The target was the chemotaxis protein CheW from Photobacterium, an adaptor that couples chemoreceptors to the kinase CheA. The site comprised several exposed strands, a short helix and the N-terminal tail.

Target sequence: MKPEKIEDANSANEQIQWVTFNLENEIYGINVMDIQEVLRLSEIADVPGAPDFVMGIINLRGKVVTVIDTRKCFNLDSATITDNSRIMIVESADNVLGLLVDSVAEVIYLNRSQIDRAPKVGADENTMLIEGVAKLDDNIIILCNIENLLAKDEYKELTNLE

Starting 89-residue minibinder: GLKFKENVSEEDFEAVLSLIGSKEFKKIVEKLLKDPNIAIDFDFEFNGVKYPFHFFRLDLNKPKKGKTIAIIGKFLTKDGKPAGFILIQ

A model of the two together, with the target as the first chain:
Amino acid sequence: MKPEKIEDANSANEQIQWVTFNLENEIYGINVMDIQEVLRLSEIADVPGAPDFVMGIINLRGKVVTVIDTRKCFNLDSATITDNSRIMIVESADNVLGLLVDSVAEVIYLNRSQIDRAPKVGADENTMLIEGVAKLDDNIIILCNIENLLAKDEYKELTNLE
Amino acid sequence: GLKFKENVSEEDFEAVLSLIGSKEFKKIVEKLLKDPNIAIDFDFEFNGVKYPFHFFRLDLNKPKKGKTIAIIGKFLTKDGKPAGFILIQ
Repeated sequence: MKPEKIEDANSANEQIQWVTFNLENEIYGINVMDIQEVLRLSEIADVPGAPDFVMGIINLRGKVVTVIDTRKCFNLDSATITDNSRIMIVESADNVLGLLVDSVAEVIYLNRSQIDRAPKVGADENTMLIEGVAKLDDNIIILCNIENLLAKDEYKELTNLE
Repeated sequence: GLKFKENVSEEDFEAVLSLIGSKEFKKIVEKLLKDPNIAIDFDFEFNGVKYPFHFFRLDLNKPKKGKTIAIIGKFLTKDGKPAGFILIQ
């Protein structure tokens, strides 16, 4: 059996696997290598005075992890928690965060020809939340740059909570 | 499936194949199938070298196909650099 090779997002090779998730009627993707684990919904403890994008905190095997409302990162209506809700544990800008999402759908492979990386809105490329857009079947998948899930001042607000 | 980054040595590849065929791997998969909210760190020893692995479960809800489970096993090279992952569906 010959292994398939996985390239970094910054390499010339486009063999990256993505985990897709839903927010409202939209499909988003995160690089599988950026995900630490994915939890079924657990009790999220409220944090008084937290910013609007913060759902609260969870205890992940003795570690406090801040859970954010991922819909707010994309200017969507606040999440409604269901049995399909998931918390995706990622590291973003040196913070371990939980991303509350409506559901996690699949693991997919995308090659370079399927990804449109045209420069878009934002101050510069290093601050863009959306890394690219891909088509799979009849669906559009919004590929996220997890390092830019929050604005710089929002990351500072997380530091003030701790 | 089995996915690797570039720079994976043949020794690292052999270690992953040996892990996949092991009783330890089968036990890890069985544990993850029973408990949806765990992750498992496992140091697999192959030819005197320890290879750290990180396993977790995805509870998926695919449109039209419904609910299913995937297992991800991320691993490092013997030099401690990210090398790839194991995907079981």

Initially, the binder's first strand paired with the target's tail, while its third ran across target Ile35 to Arg40 and Val104 to Glu106. All structures and binding outcomes were computed rather than measured. Each round mutated the best design so far, called the template.

## Round 1

The model indicated that F4R, N37Q, F56Y and F85Y greatly weakened the interface. Binder Tyr56 kept its predecessor's contacts and Tyr85 added a hydrogen bond to target Gln17. However, the pose shifted, binder Arg4 lost the backbone pairing with target Glu4 and Ile6, and binder Gln37 lost contact with target Leu39. The template was unchanged.

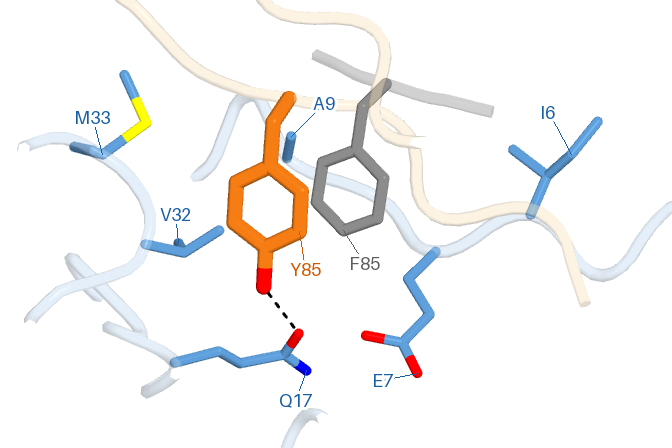
F85Y near target Gln17, Val32 and Met33, with the old side chain gray, the new one orange and target residues blue. Each close-up shows one of several predicted models, with close polar atoms joined by dashes; the text goes by what most predictions agree on, which may be fewer bonds.

## Round 2

Placed in the template, E6L, H54R, N61E and G84I shifted predicted binding unfavorably and were discarded. Binder Arg54 gained a salt bridge to target Glu37 but approached the like-charged target Arg61. Binder Ile84 settled against target Gln17, Val32 and Met33 as other binder residues lost contacts there, suggesting crowding.

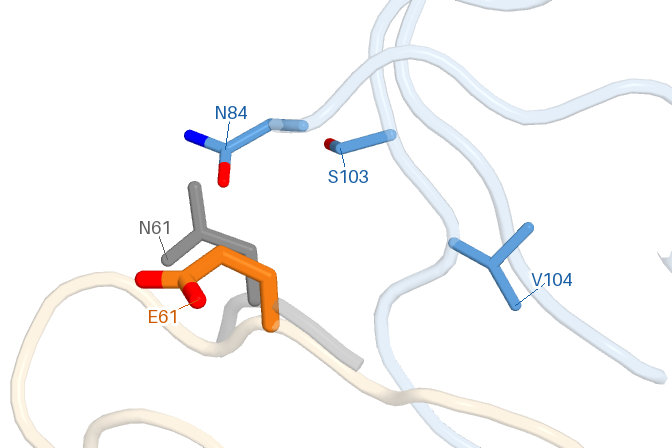
N61E beside target Asn84 and Val104.

## Round 3

The model suggested that K5I, E6K, F56R and N61Y left affinity far lower, and none was kept. The variant could not be placed reliably. Binder Phe56 had covered target Ile35 to Glu37, so replacing its flat ring with a charged chain was a plausible but untested cause.

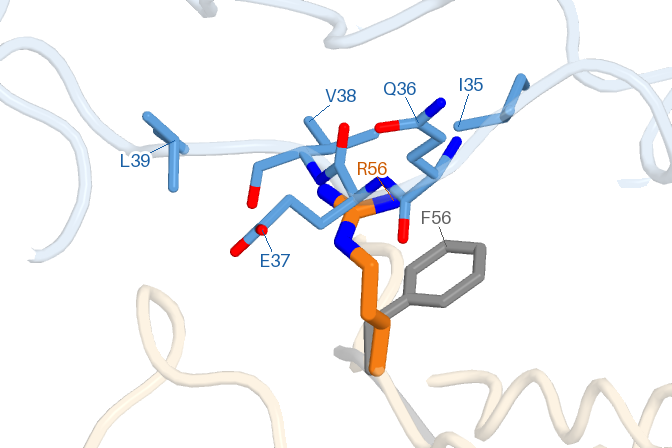
F56R laid onto the earlier pose, near target Ile35 to Leu39.

## Round 4

According to the prediction, K5E, N37V and K74I made the binder far worse at holding the target, and the set was dropped. No dependable complex emerged. Binder Asn37 and Lys74 had hydrogen-bonded to the target backbone, which valine and isoleucine side chains cannot do.

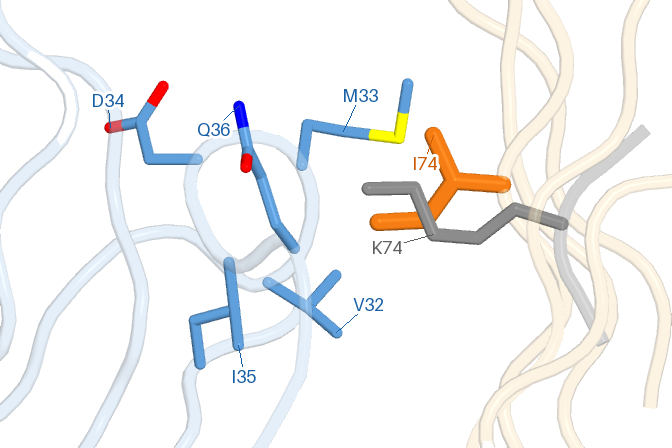
K74I near target Met33 and Ile35.

## Round 5

With K5I, N61M and Q89V, predicted binding stayed about level, so the template stood. In a shifted pose, binder Ile5 met target Val32 and Met33, and binder Met61 extended its backbone pairing to target Ala105. Contacts lost by binder Asp59 and Leu60 may have offset these gains.

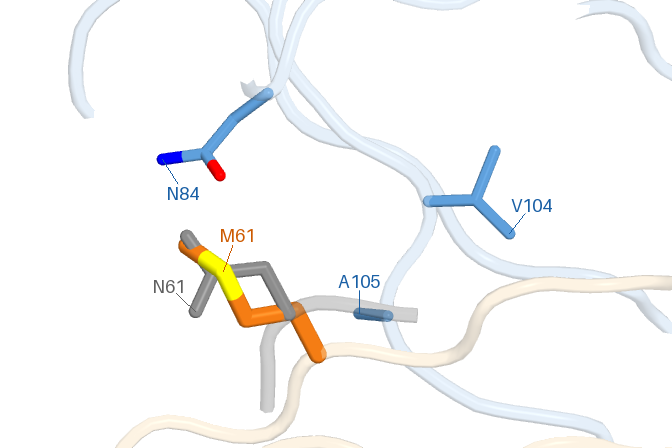
N61M beside target Asn84, Val104 and Ala105.

## Round 6

The K74L variant's modelled grip was about as tight as before, and it was not adopted. Leucine gave up the hydrogen bonds to the backbone of target Met33 and Ile35, while binder Pro82 gained contact with that methionine. Those bonds therefore seemed dispensable, and their loss alone was unlikely to explain round 4.

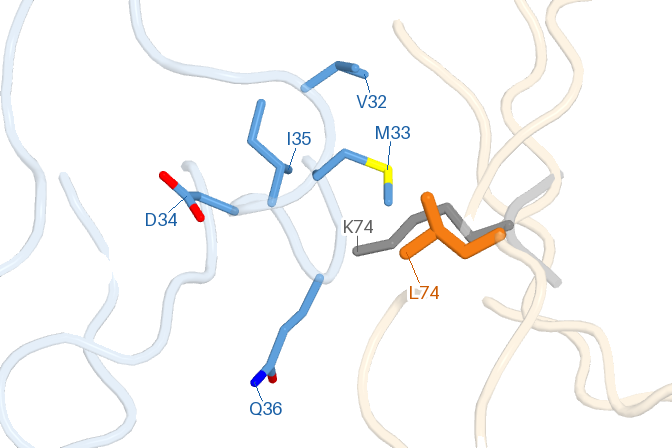
K74L near target Met33 and Ile35.

## Round 7

In the model, D59E left the strength of the interface essentially intact. The longer acid formed salt bridges with both target Arg40 and Arg86, but the pose shifted and packing against target Gln17 and Val104 diminished. The template kept aspartate.

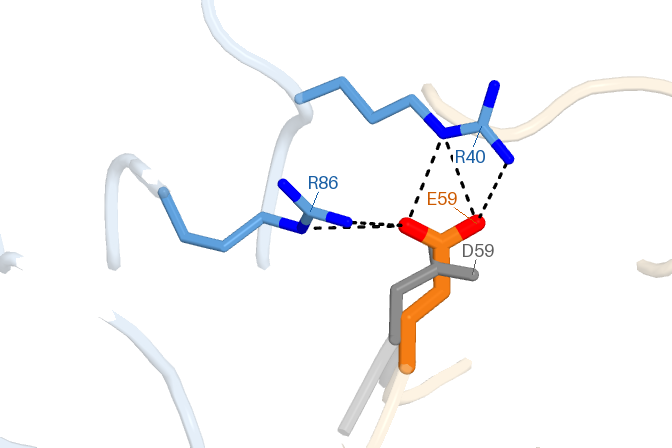
D59E with target Arg40 and Arg86.

## Round 8

Introducing F4L, R57V, L60R and K62R shifted predicted binding sharply downward, and all were discarded. Binder Val57 removed a positive charge near target Arg40, and binder Arg62 preserved the salt bridge to target Glu106. Binder Leu4, however, lost the tail, and Arg60 put a charge against target Val104 and Ala105, probably a poor match for these nonpolar residues.

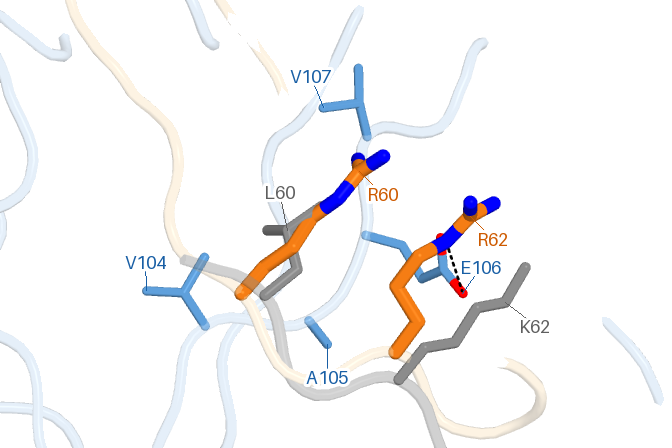
L60R and K62R along target Val104 to Val107.

## Round 9

The model suggested that K5L, I38L, H54N and K74R left affinity much lower, so the template remained. Binder His54 and Lys74 had hydrogen-bonded to the target backbone between Met33 and Gln36. Their replacements may have fitted poorly, but without a trustworthy structure the cause was unresolved.

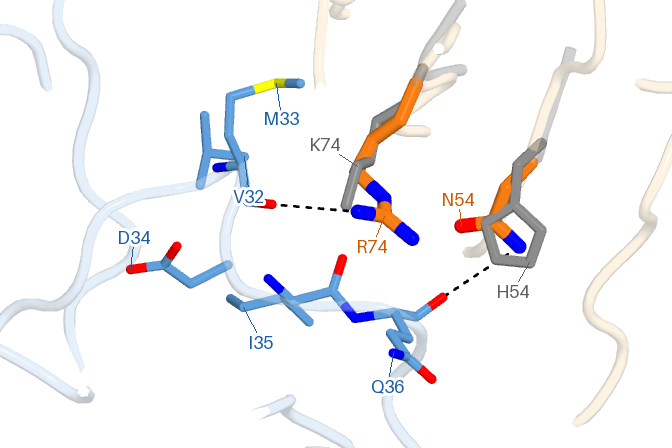
K74R and H54N near target Val32 to Gln36.

## Round 10

F4Y was predicted to make the binder better at holding the target, and the variant became the template. The contacts did not readily explain this. Binder Tyr4 made no persistent contact where phenylalanine had engaged the tail, and the only gain was a hydrogen bond elsewhere, from binder Asn61 to target Asn84.

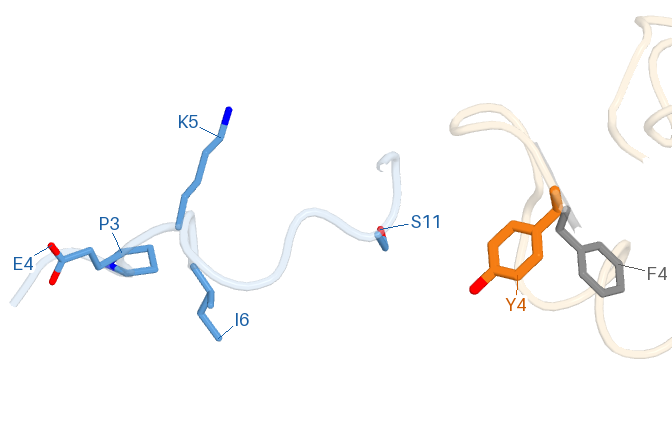
F4Y near target Pro3 to Ile6.

## Round 11

With L87Y, computed binding went down, and leucine was retained. Binder Leu87 had rested against target Val107, whereas tyrosine met target Met1 in a shifted pose, and binder Asp59 lost contacts with target Arg40 and Arg86. The larger ring may not have fitted the original arrangement.

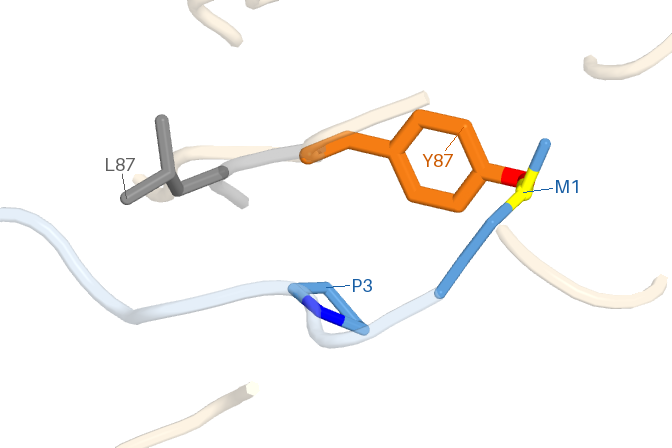
L87Y near target Met1 and Pro3, with the old binder laid onto the new pose.

## Round 12

The K62M variant's predicted grip was essentially unchanged, and it was set aside. Methionine lost the salt bridge to target Glu106 but still lay against that residue and gained a backbone hydrogen bond to target Ala105. The positive charge thus appeared optional.

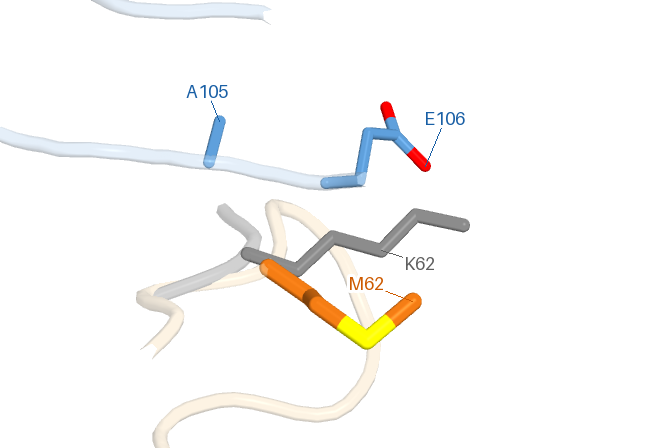
K62M beside target Ala105 and Glu106.

## Round 13

The model indicated that V8P, F13Q and T68R weakened the interface, and they were not carried forward. The pose moved, but none of these positions consistently touched the target before or after, so direct contacts offered no explanation.

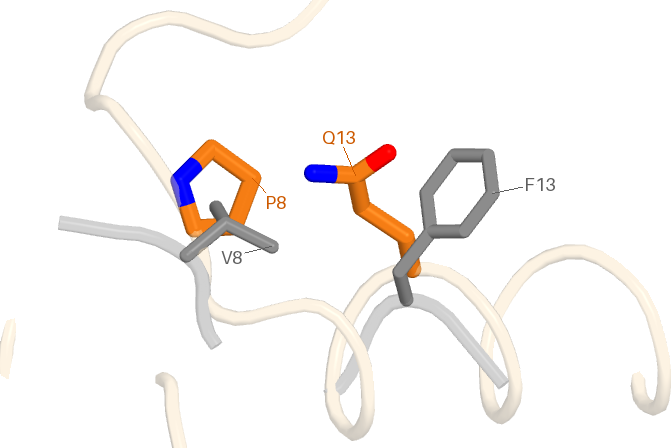
F13Q and V8P, with the old binder laid onto the new pose and no target residue close enough to draw.

## Round 14

Placed in the template, K3R, K5A, G84S and I86A shifted predicted binding favorably, and all were adopted. In a new pose, binder position 3 moved from target Gln17 to Tyr109, adding a hydrogen bond through its backbone. Binder Ala5 now touched target Gln17, and binder Ser84 hydrogen-bonded to it. Small side chains may have allowed a closer approach, although no mutation was tested alone.

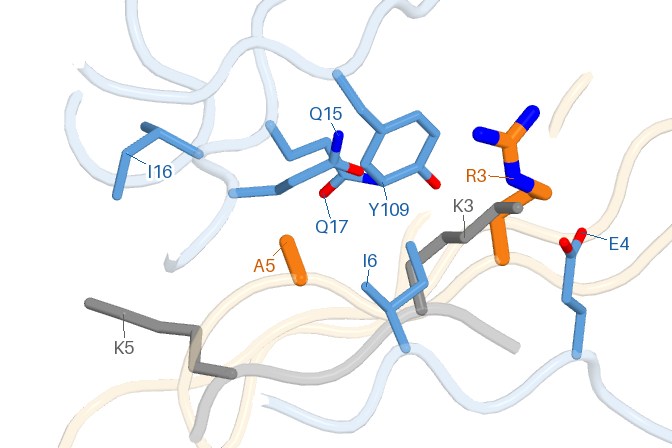
K3R and K5A near target Gln17 and Tyr109, with the old binder laid onto the new pose.

## Round 15

The model suggested that K50T left affinity about where it was. Neither residue made lasting contact with the target, consistent with a position outside the interface. The template kept lysine.

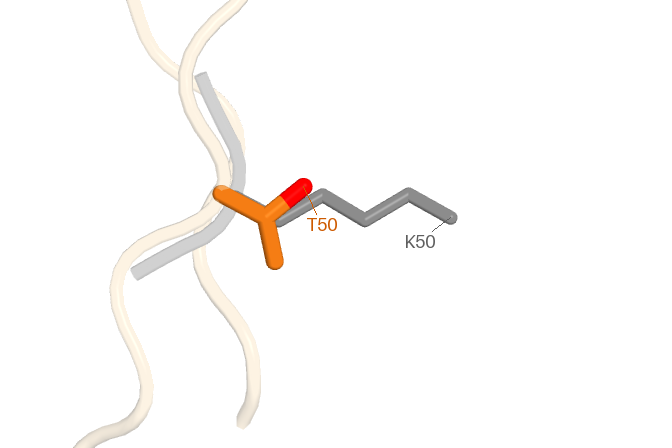
K50T, with no target residue close enough to draw.

## Round 16

According to the prediction, E6Y, R57Y, P82W and S84L made the binder far worse at holding the target, and they were rejected. The binding mode became uncertain. Leucine could not reproduce the hydrogen bond from binder Ser84 to target Gln17, and tryptophan may have crowded target Met33.

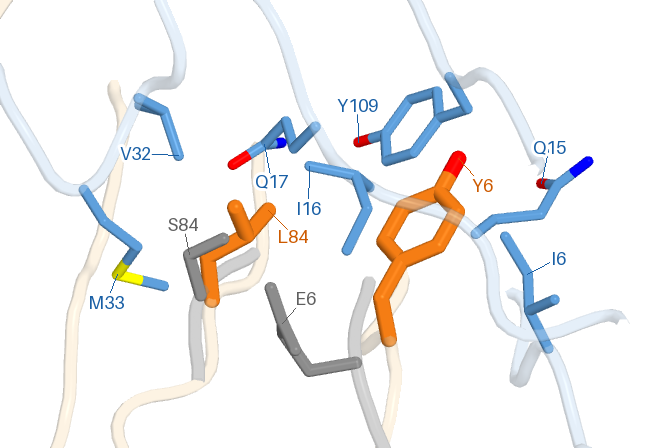
E6Y and S84L laid onto the earlier pose, near target Gln15, Gln17 and Met33.

## Round 17

With Y4L, F13Q and G21N, predicted binding went up, and the variant became the template. Binder Leu4 and Gln13 both contacted target Ile6, while binder Asn21 met target Pro3 and hydrogen-bonded to the backbone of target Glu4. The binder's first strand and helix thus jointly held the tail. Leu4 and Gln13 had each appeared in an unfavorable set, suggesting that their value depended on context.

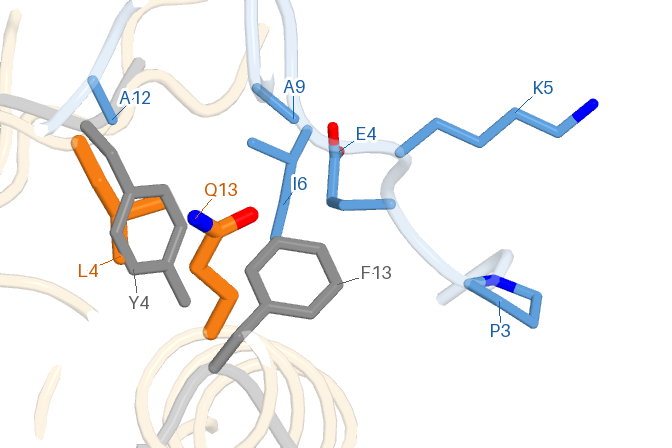
Y4L and F13Q near target Pro3 to Ile6.

## Final design and interface preferences

The round 17 variant was the best overall, with a confidently modelled interface and far better predicted binding than the start. It carried K3R, F4L, K5A, F13Q, G21N, G84S and I86A.

Final sequence: GLRLAENVSEEDQEAVLSLINSKEFKKIVEKLLKDPNIAIDFDFEFNGVKYPFHFFRLDLNKPKKGKTIAIIGKFLTKDGKPASFALIQ

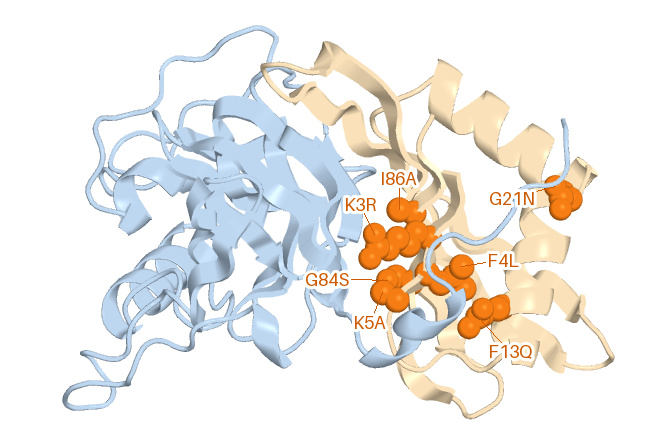
The final complex, with the target pale blue, the binder pale orange and side chains that differ from the start as orange spheres.

The predictions favored retaining a hydrophobic face on the binder's third strand: Phe56 over target Ile35 to Glu37, Leu58 against target Val19 and Val38, and Leu60 along target Ala105 to Val107. Beside it, an acid at binder position 59 complemented target Arg40 and Arg86, while binder Asn37, His54 and Asn61 hydrogen-bonded to the target backbone.

Near target Gln17 and Tyr109, the favored combination was binder Arg3 with small residues at positions 5, 84 and 86. At the tail, it was binder Leu2, Leu4 and Gln13 around target Ile6, with an amide at binder position 21 reaching the target backbone. Binder Lys62 and Lys74 each tolerated a nonpolar replacement.

The predictions disfavored tyrosine at binder position 87. Arginine at 56 or 60 and bulk at 84 also appeared best avoided, although these were tested only alongside other mutations.